# Designing a nanobody against a Collinsella HPr protein

An arginine stands out on one helix of the target, an HPr domain-containing protein from Collinsella. It shares the binding site with acidic residues, a tyrosine and a hydrophobic patch of leucine and methionine.

Target sequence: MIKFQHLIEAEEGLHARPVADVAYTLNKCSSDVQITFNGKTASGRDLMEMLGLNANKGDLIDVLIVGGNEEETKEALLKVLP

Starting nanobody: DVQLVESGGGLVQPGGSLRLSCAYSGSINSNIVVDWYRQAPGKERELVAGILHIVSTGADSTNYADSVKGRFTISRDSAKNTVYLQMNSLKPEDTAVYYCNALFFTTTGRDDYWGQGTQVTVSS

This is the structural model for those sequences.
């Protein structure tokens, strides 16, 4: 499994377009991805859970990647994380 | 084939208001993100506001650039397939061409469309 932290730098944070991009990207990947912020955990494929994290610019999120081609998933995910 | 039709731009005095519309056609059996961008002369295009509609739940989620929070409101009318940007308390620095961008997506497909832009000019 792969674990890392990501600092949100985009003005829109983890909302609307970034959440759409993450979910679409992960639906093409073989790994399960969980994102945790402020004690809340969301599946990266679940639009409502991701929106519910309320992660904004300047927030540090925890990313967990499990199963499948984990390195490919991390590479793809880093291209779309805000 | 989806078409985006922007409207509502114009000339307005500082402190005034305008409402931009982005009407889209075609299938809406997918999730949709509608973003408003703006570009002033000599500047890079910047995000103004966005709205995500989740078709499975009917939920909408909005976000705003810091420079427009409290002044601009993005909303969606599901009956008309139209997204609005209500712009209040307009300032000269809001002068730009405003572009509507629509992303339609499902688990397996995505399509991205741009409008042609509408000019907003805030001047006394």
């Amino acid at each position: 499994m792969i674990k890392f932290q990501h600092l949100i730098e985009a003005e829109e944070g983890l909302h609307a377009r970034p959440v759409a991009d993450v979910a679409y990207t992960l639906n093409k990947c073989s790994s399960d991805v969980q994102i945790t912020f402020n004690g809340k955990t969301a599946s990266g494929r679940d639009l409502m859970e991701m929106l519910g994290l309320n992660a904004n610019k300047g927030d540090l999120i925890d990313v967990l990647i499990v199963g499948g081609n984990e390195e490919e998933t991390k590479e793809a995910l880093l291209k779309v994380l805000p | 084939d989806v078409q985006l039709v922007e409207s509502g731009g114009g000339l307005v005095q500082p402190g005034g208001s305008l409402r931009l519309s982005c009407a889209y056609s075609g299938s809406i059996n997918s999730n949709i993100v509608v973003d408003w961008y703006r570009q002033a002369p000599g500047k890079e295009r910047e995000l103004v506001a966005g709205i995500l509609h989740i078709v499975s739940t009917g939920a909408d989620s909005t976000n705003y650039a810091d420079s427009v929070k409290g002044r601009f409101t993005i909303s969606r009318d599901s009956a008309k397939n139209t997204v609005y940007l209500q712009m209040n308390s307009l300032k000269p620095e809001d002068t730009a061409v405003y572009y509507c961008n629509a992303l339609f997506f499902t688990t397996t497909g995505r399509d991205d469309y741009w409008g042609q832009g509408t000019q907003v000019t805030v001047s006394s």

That arginine, R17, forms salt bridges with the starting binder's D35 and D112, while the binder's CDR2 loop covers the target patch of L47, M48 and L51. Numbering is sequential along each chain, with no antibody scheme. Every structure and outcome here is computed, and none comes from an experiment. All changes are to the binder, each time starting from the best design so far.

## 1. V33T+I54F

Q: What does V33T+I54F do to the starting design?

A: Predicted binding is much weaker. Binder V33 rested against target A16 and R17, and binder I54 against target L47 and M48. The variant cannot be placed reliably, so added polarity and added bulk are only possible causes.

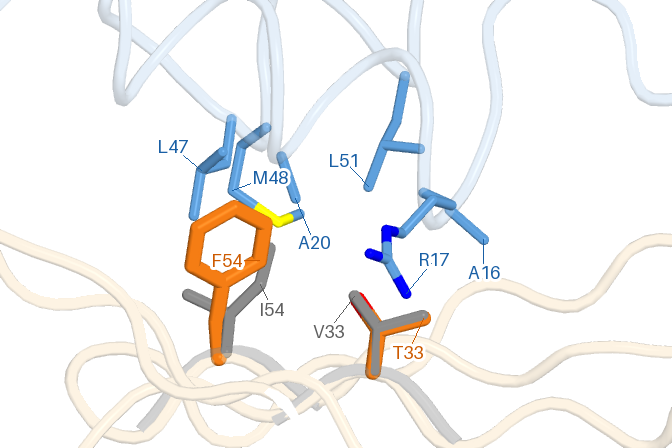
V33T+I54F laid onto the earlier pose near target A16, R17, L47 and M48, with old side chains gray, new ones orange and target residues blue. Each close-up shows one of several predicted models, with close polar atoms joined by dashes; the text follows the consensus of the predictions, so the two can differ.

## 2. T108P+R110K

Q: How does T108P+R110K fare in CDR3?

A: It scores far below the start. Binder R110 formed a salt bridge with target D21 and lay against target Y24, which binder T108 grazed. No dependable binding mode emerges. Lysine lacks arginine's flat tip and proline restricts the backbone; either could matter.

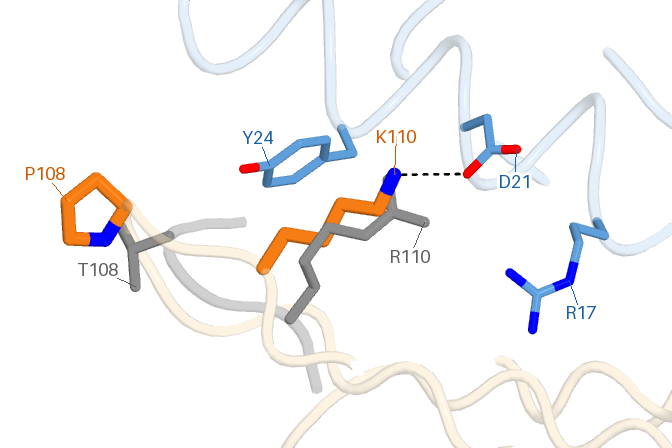
T108P+R110K beside target R17, D21 and Y24.

## 3. N31W+D112Y

Q: What happens with the aromatic pair N31W+D112Y?

A: It is predicted to impair binding severely. Binder N31 only brushed target L47, but binder D112 paired with target R17. The new arrangement is uncertain, though tyrosine cannot supply that salt bridge.

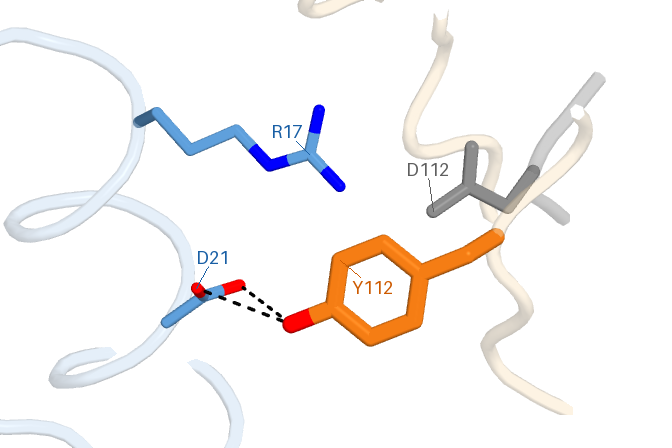
D112Y near target R17 and D21.

## 4. T57W+R110K

Q: What if the lysine has a different partner, in T57W+R110K?

A: The design is predicted to bind far more weakly, with no clear placement. Binder T57 had only skimmed target M48. R110K is common to this design and design 2, which suggests that charge alone cannot replace this arginine, although neither isolates it.

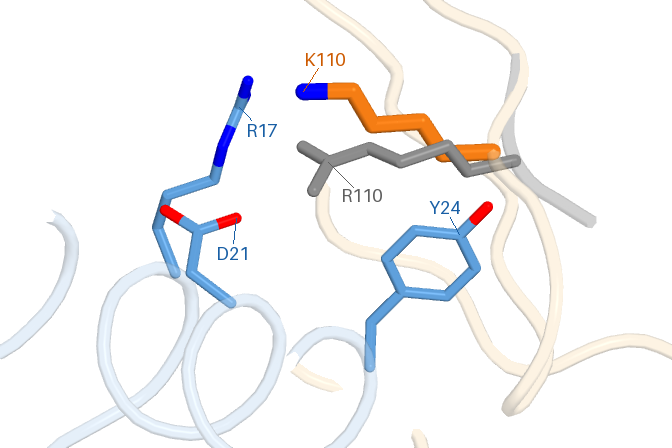
R110K laid onto the earlier pose beside target R17, D21 and Y24.

## 5. I54L+T107S

Q: How does the conservative pair I54L+T107S compare?

A: It scores far below the start. Binder I54 met target L47 and M48, and binder T107 met target N27. Leucine moves a branch and serine drops a methyl group, but without a trustworthy structure the loss is unexplained.

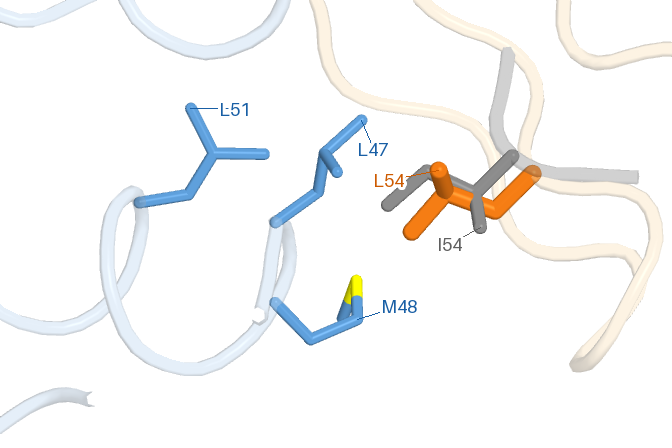
I54L beside target L47, M48 and L51.

## 6. F105V+R110N

Q: What follows from the shorter side chains of F105V+R110N?

A: Predicted binding weakens sharply. Binder F105 spanned target A20 and L47, while binder R110 engaged target D21 and Y24. The new contacts are unresolved; valine probably covers less surface, and asparagine cannot form a salt bridge.

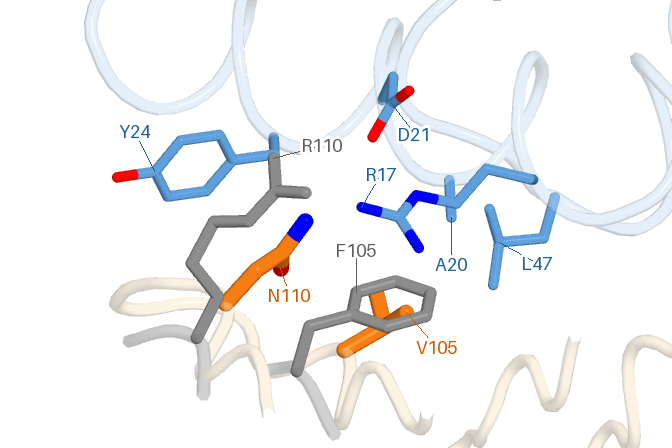
F105V+R110N among target R17, A20, D21, Y24 and L47.

## 7. L52K+D112Y

Q: What is the effect of L52K+D112Y?

A: This pair is predicted to impair binding greatly, and its position on the target is uncertain. Binder L52 sat against target A16 and L51, nonpolar neighbors that probably suit a charge poorly. D112Y also removes an acid that paired with target R17.

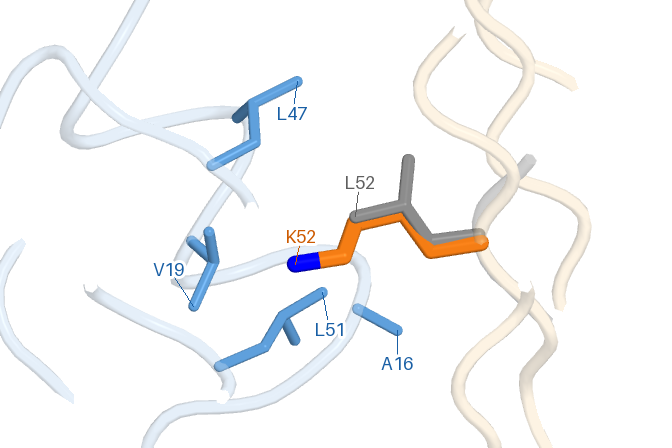
L52K laid onto the earlier pose near target A16, V19, L47 and L51.

## 8. V33I+I54Q

Q: Where does V33I+I54Q land?

A: It scores about level with the start and is not kept. Binder I33 retains target A16 but loses R17, and binder Q54 still meets target L47 and M48. Nearby contacts shift: binder L52 trades target A16 and L51 for target L47, and binder S61 replaces A59 against target M48. Position 54 thus accepts a polar residue, at least alongside V33I.

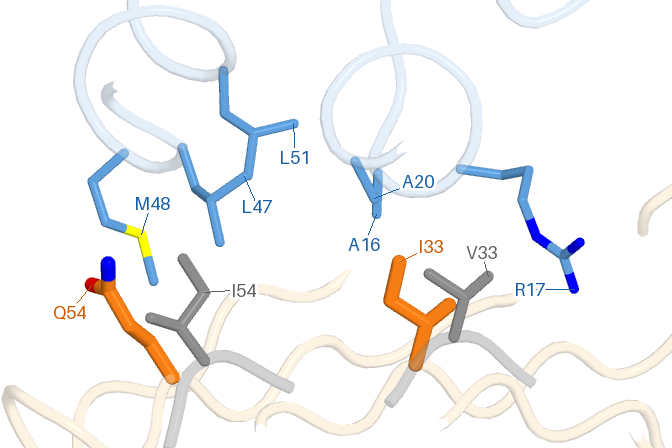
V33I+I54Q near target A16, R17, L47 and M48.

## 9. I54L+T108G

Q: What comes of I54L+T108G?

A: Predicted binding is far weaker, and no reliable complex results. Binder T108 had little contact with target Y24 to lose, so glycine may loosen the loop, or leucine may fit target L47 and M48 poorly.

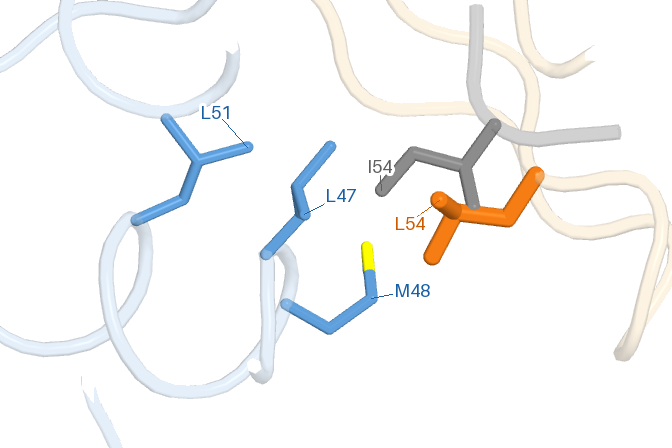
I54L with target L47, M48 and L51.

## 10. I54L+T108Y

Q: And with a large residue at 108, in I54L+T108Y?

A: This also scores far below the start, with unresolved contacts. I54L has now accompanied a large loss with three different partners. Leucine's shape is therefore suspect beside target L47 and M48, though it is never tested alone.

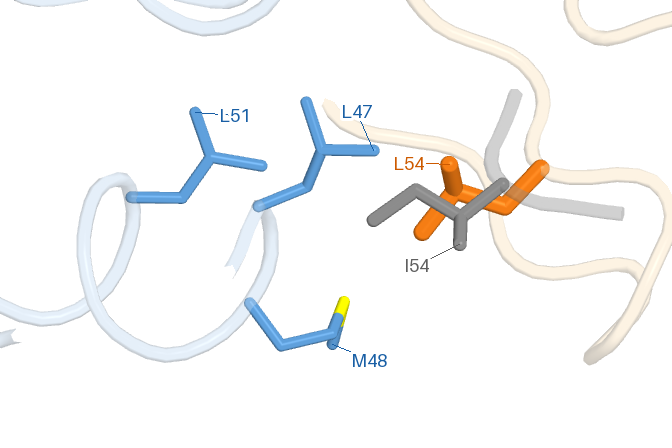
I54L next to target L47, M48 and L51.

## 11. D35E+T57V

Q: What does D35E+T57V do?

A: Predicted binding is much stronger, making this the best design so far. Binder V57 settles against target M48, which threonine only skimmed, plausibly because a methyl suits methionine better than a hydroxyl does. Binder E35 still touches target R17 but loses the salt bridge and approaches the like-charged target E12. Binder A59 slips from target M48. The contacts point toward V57, but the two changes cannot be separated.

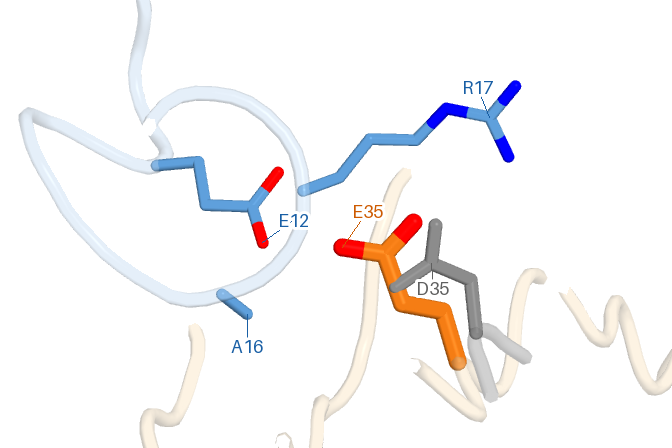
D35E beside target E12, A16 and R17.

## 12. G109L+D112E

Q: How does adding G109L+D112E turn out?

A: It is predicted to improve binding, and both changes are kept. Binder E112 preserves the salt bridge to target R17, and binder E35 now forms one too. Binder L109, like the glycine, hardly reaches target Y24. The longer acid may let both carboxylates fit around the arginine, though G109L could contribute.

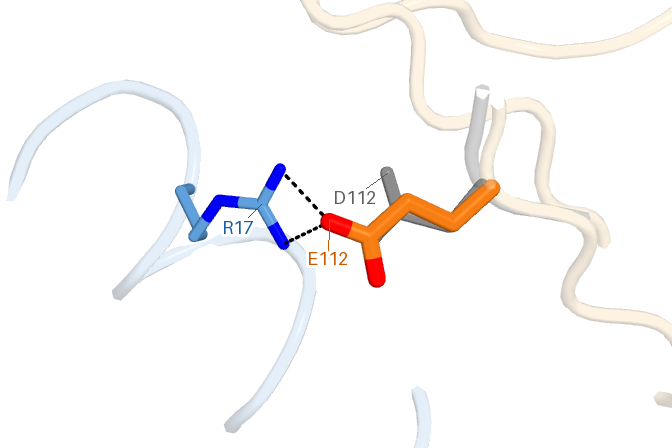
D112E beside target R17.

## 13. A59E+L109R

Q: What happens when A59E+L109R adds charges?

A: The design scores far below design 12 and is dropped. Binder A59 brushed target M48, whereas E59 makes no lasting contact. Binder R109 grazes target Y24, as leucine did. These small differences do not explain so large a loss.

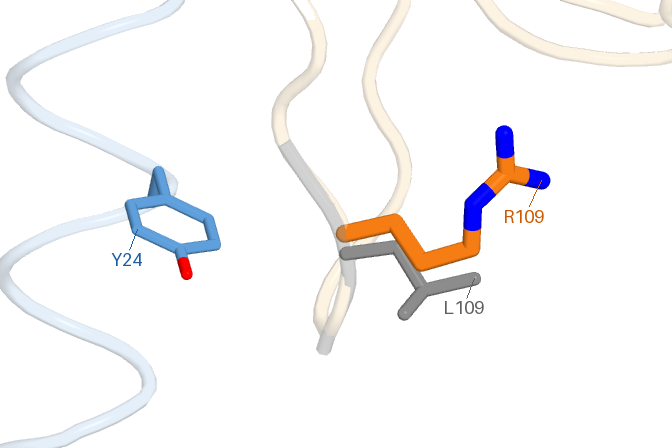
L109R beside target Y24.

## 14. L52I+G58N

Q: How does L52I+G58N fare in CDR2?

A: It is predicted to bind more tightly than design 12 and becomes the best design so far. Binder I52 keeps target A16 and L51, binder position 58 has no steady contact before or after, and binder A59 returns to target M48. Either change may subtly reshape the loop.

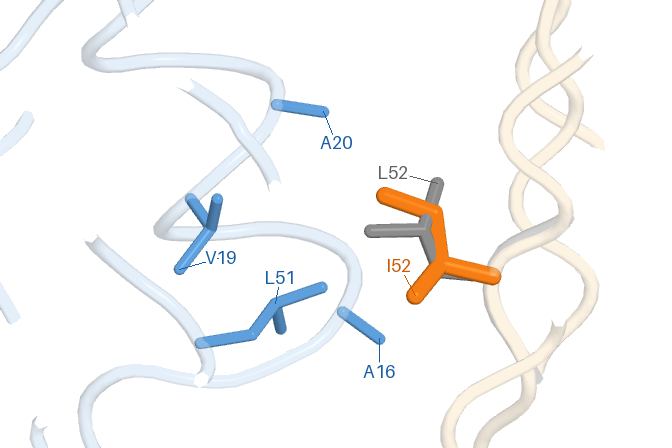
L52I among target A16, V19, A20 and L51.

## 15. V55P+T107R

Q: What is the effect of V55P+T107R?

A: Predicted binding is essentially unchanged, so design 14 stays. Binder position 55 makes no lasting contact as either residue, and binder R107 leans on target N27 as threonine did. The added charge apparently finds no partner.

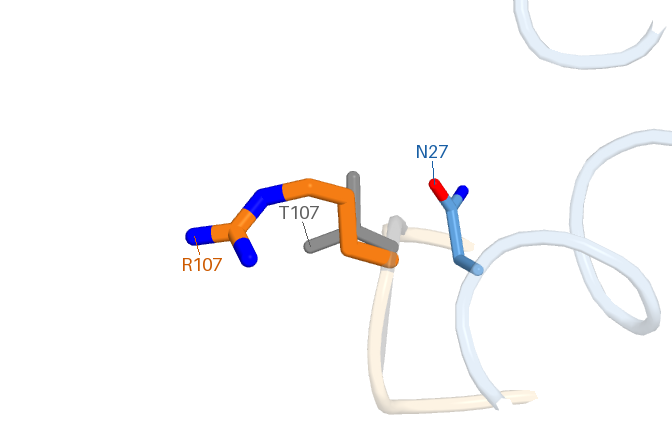
T107R beside target N27.

## 16. V55P+L109T

Q: How does V55P+L109T compare?

A: It scores about the same as design 14 and is not kept. Binder P55 again holds no target residue, and binder T109 merely brushes target Y24, as leucine did. Both changes seem peripheral.

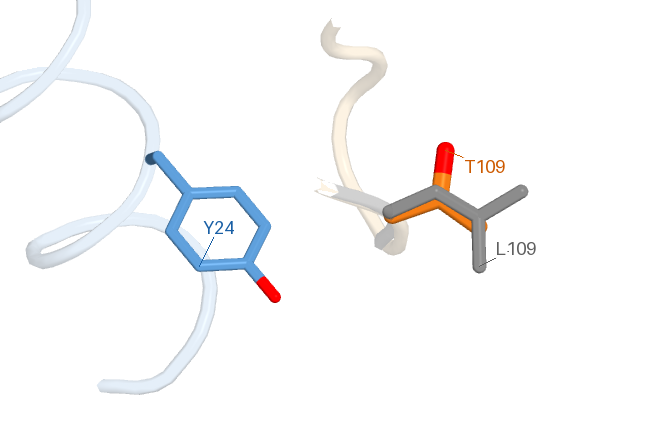
L109T beside target Y24.

## What this target wants

The best design overall is design 14, carrying D35E+L52I+T57V+G58N+G109L+D112E. It scores far above the start, and its interface is predicted with confidence.

Final sequence: DVQLVESGGGLVQPGGSLRLSCAYSGSINSNIVVEWYRQAPGKERELVAGIIHIVSVNADSTNYADSVKGRFTISRDSAKNTVYLQMNSLKPEDTAVYYCNALFFTTTLRDEYWGQGTQVTVSS

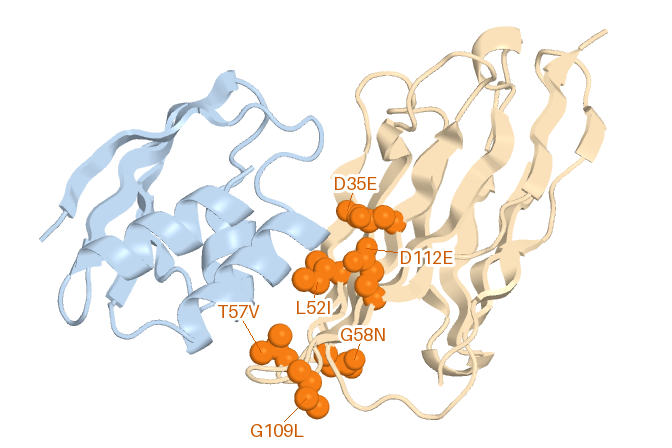
The final complex, with the target pale blue, the binder pale orange and side chains that differ from the start as orange spheres.

The predictions favor acids around target R17, with glutamates at binder positions 35 and 112 supported by a hydrogen bond from binder N101. Over target A16, L47, M48 and L51 they favor compact nonpolar side chains: binder V33, I52, I54, V57 and A59. They also favor keeping binder F105 against target A20 and L47, and binder R110 against target D21 and Y24.

Designs score far lower when they put tyrosine at binder position 112, replace R110, place lysine at 52, carry leucine or phenylalanine at 54, or combine A59E with L109R. Because every change comes paired with another, these individual preferences remain inferences. Together they suggest surrounding the target's arginine with acids and matching its hydrophobic patch closely in shape.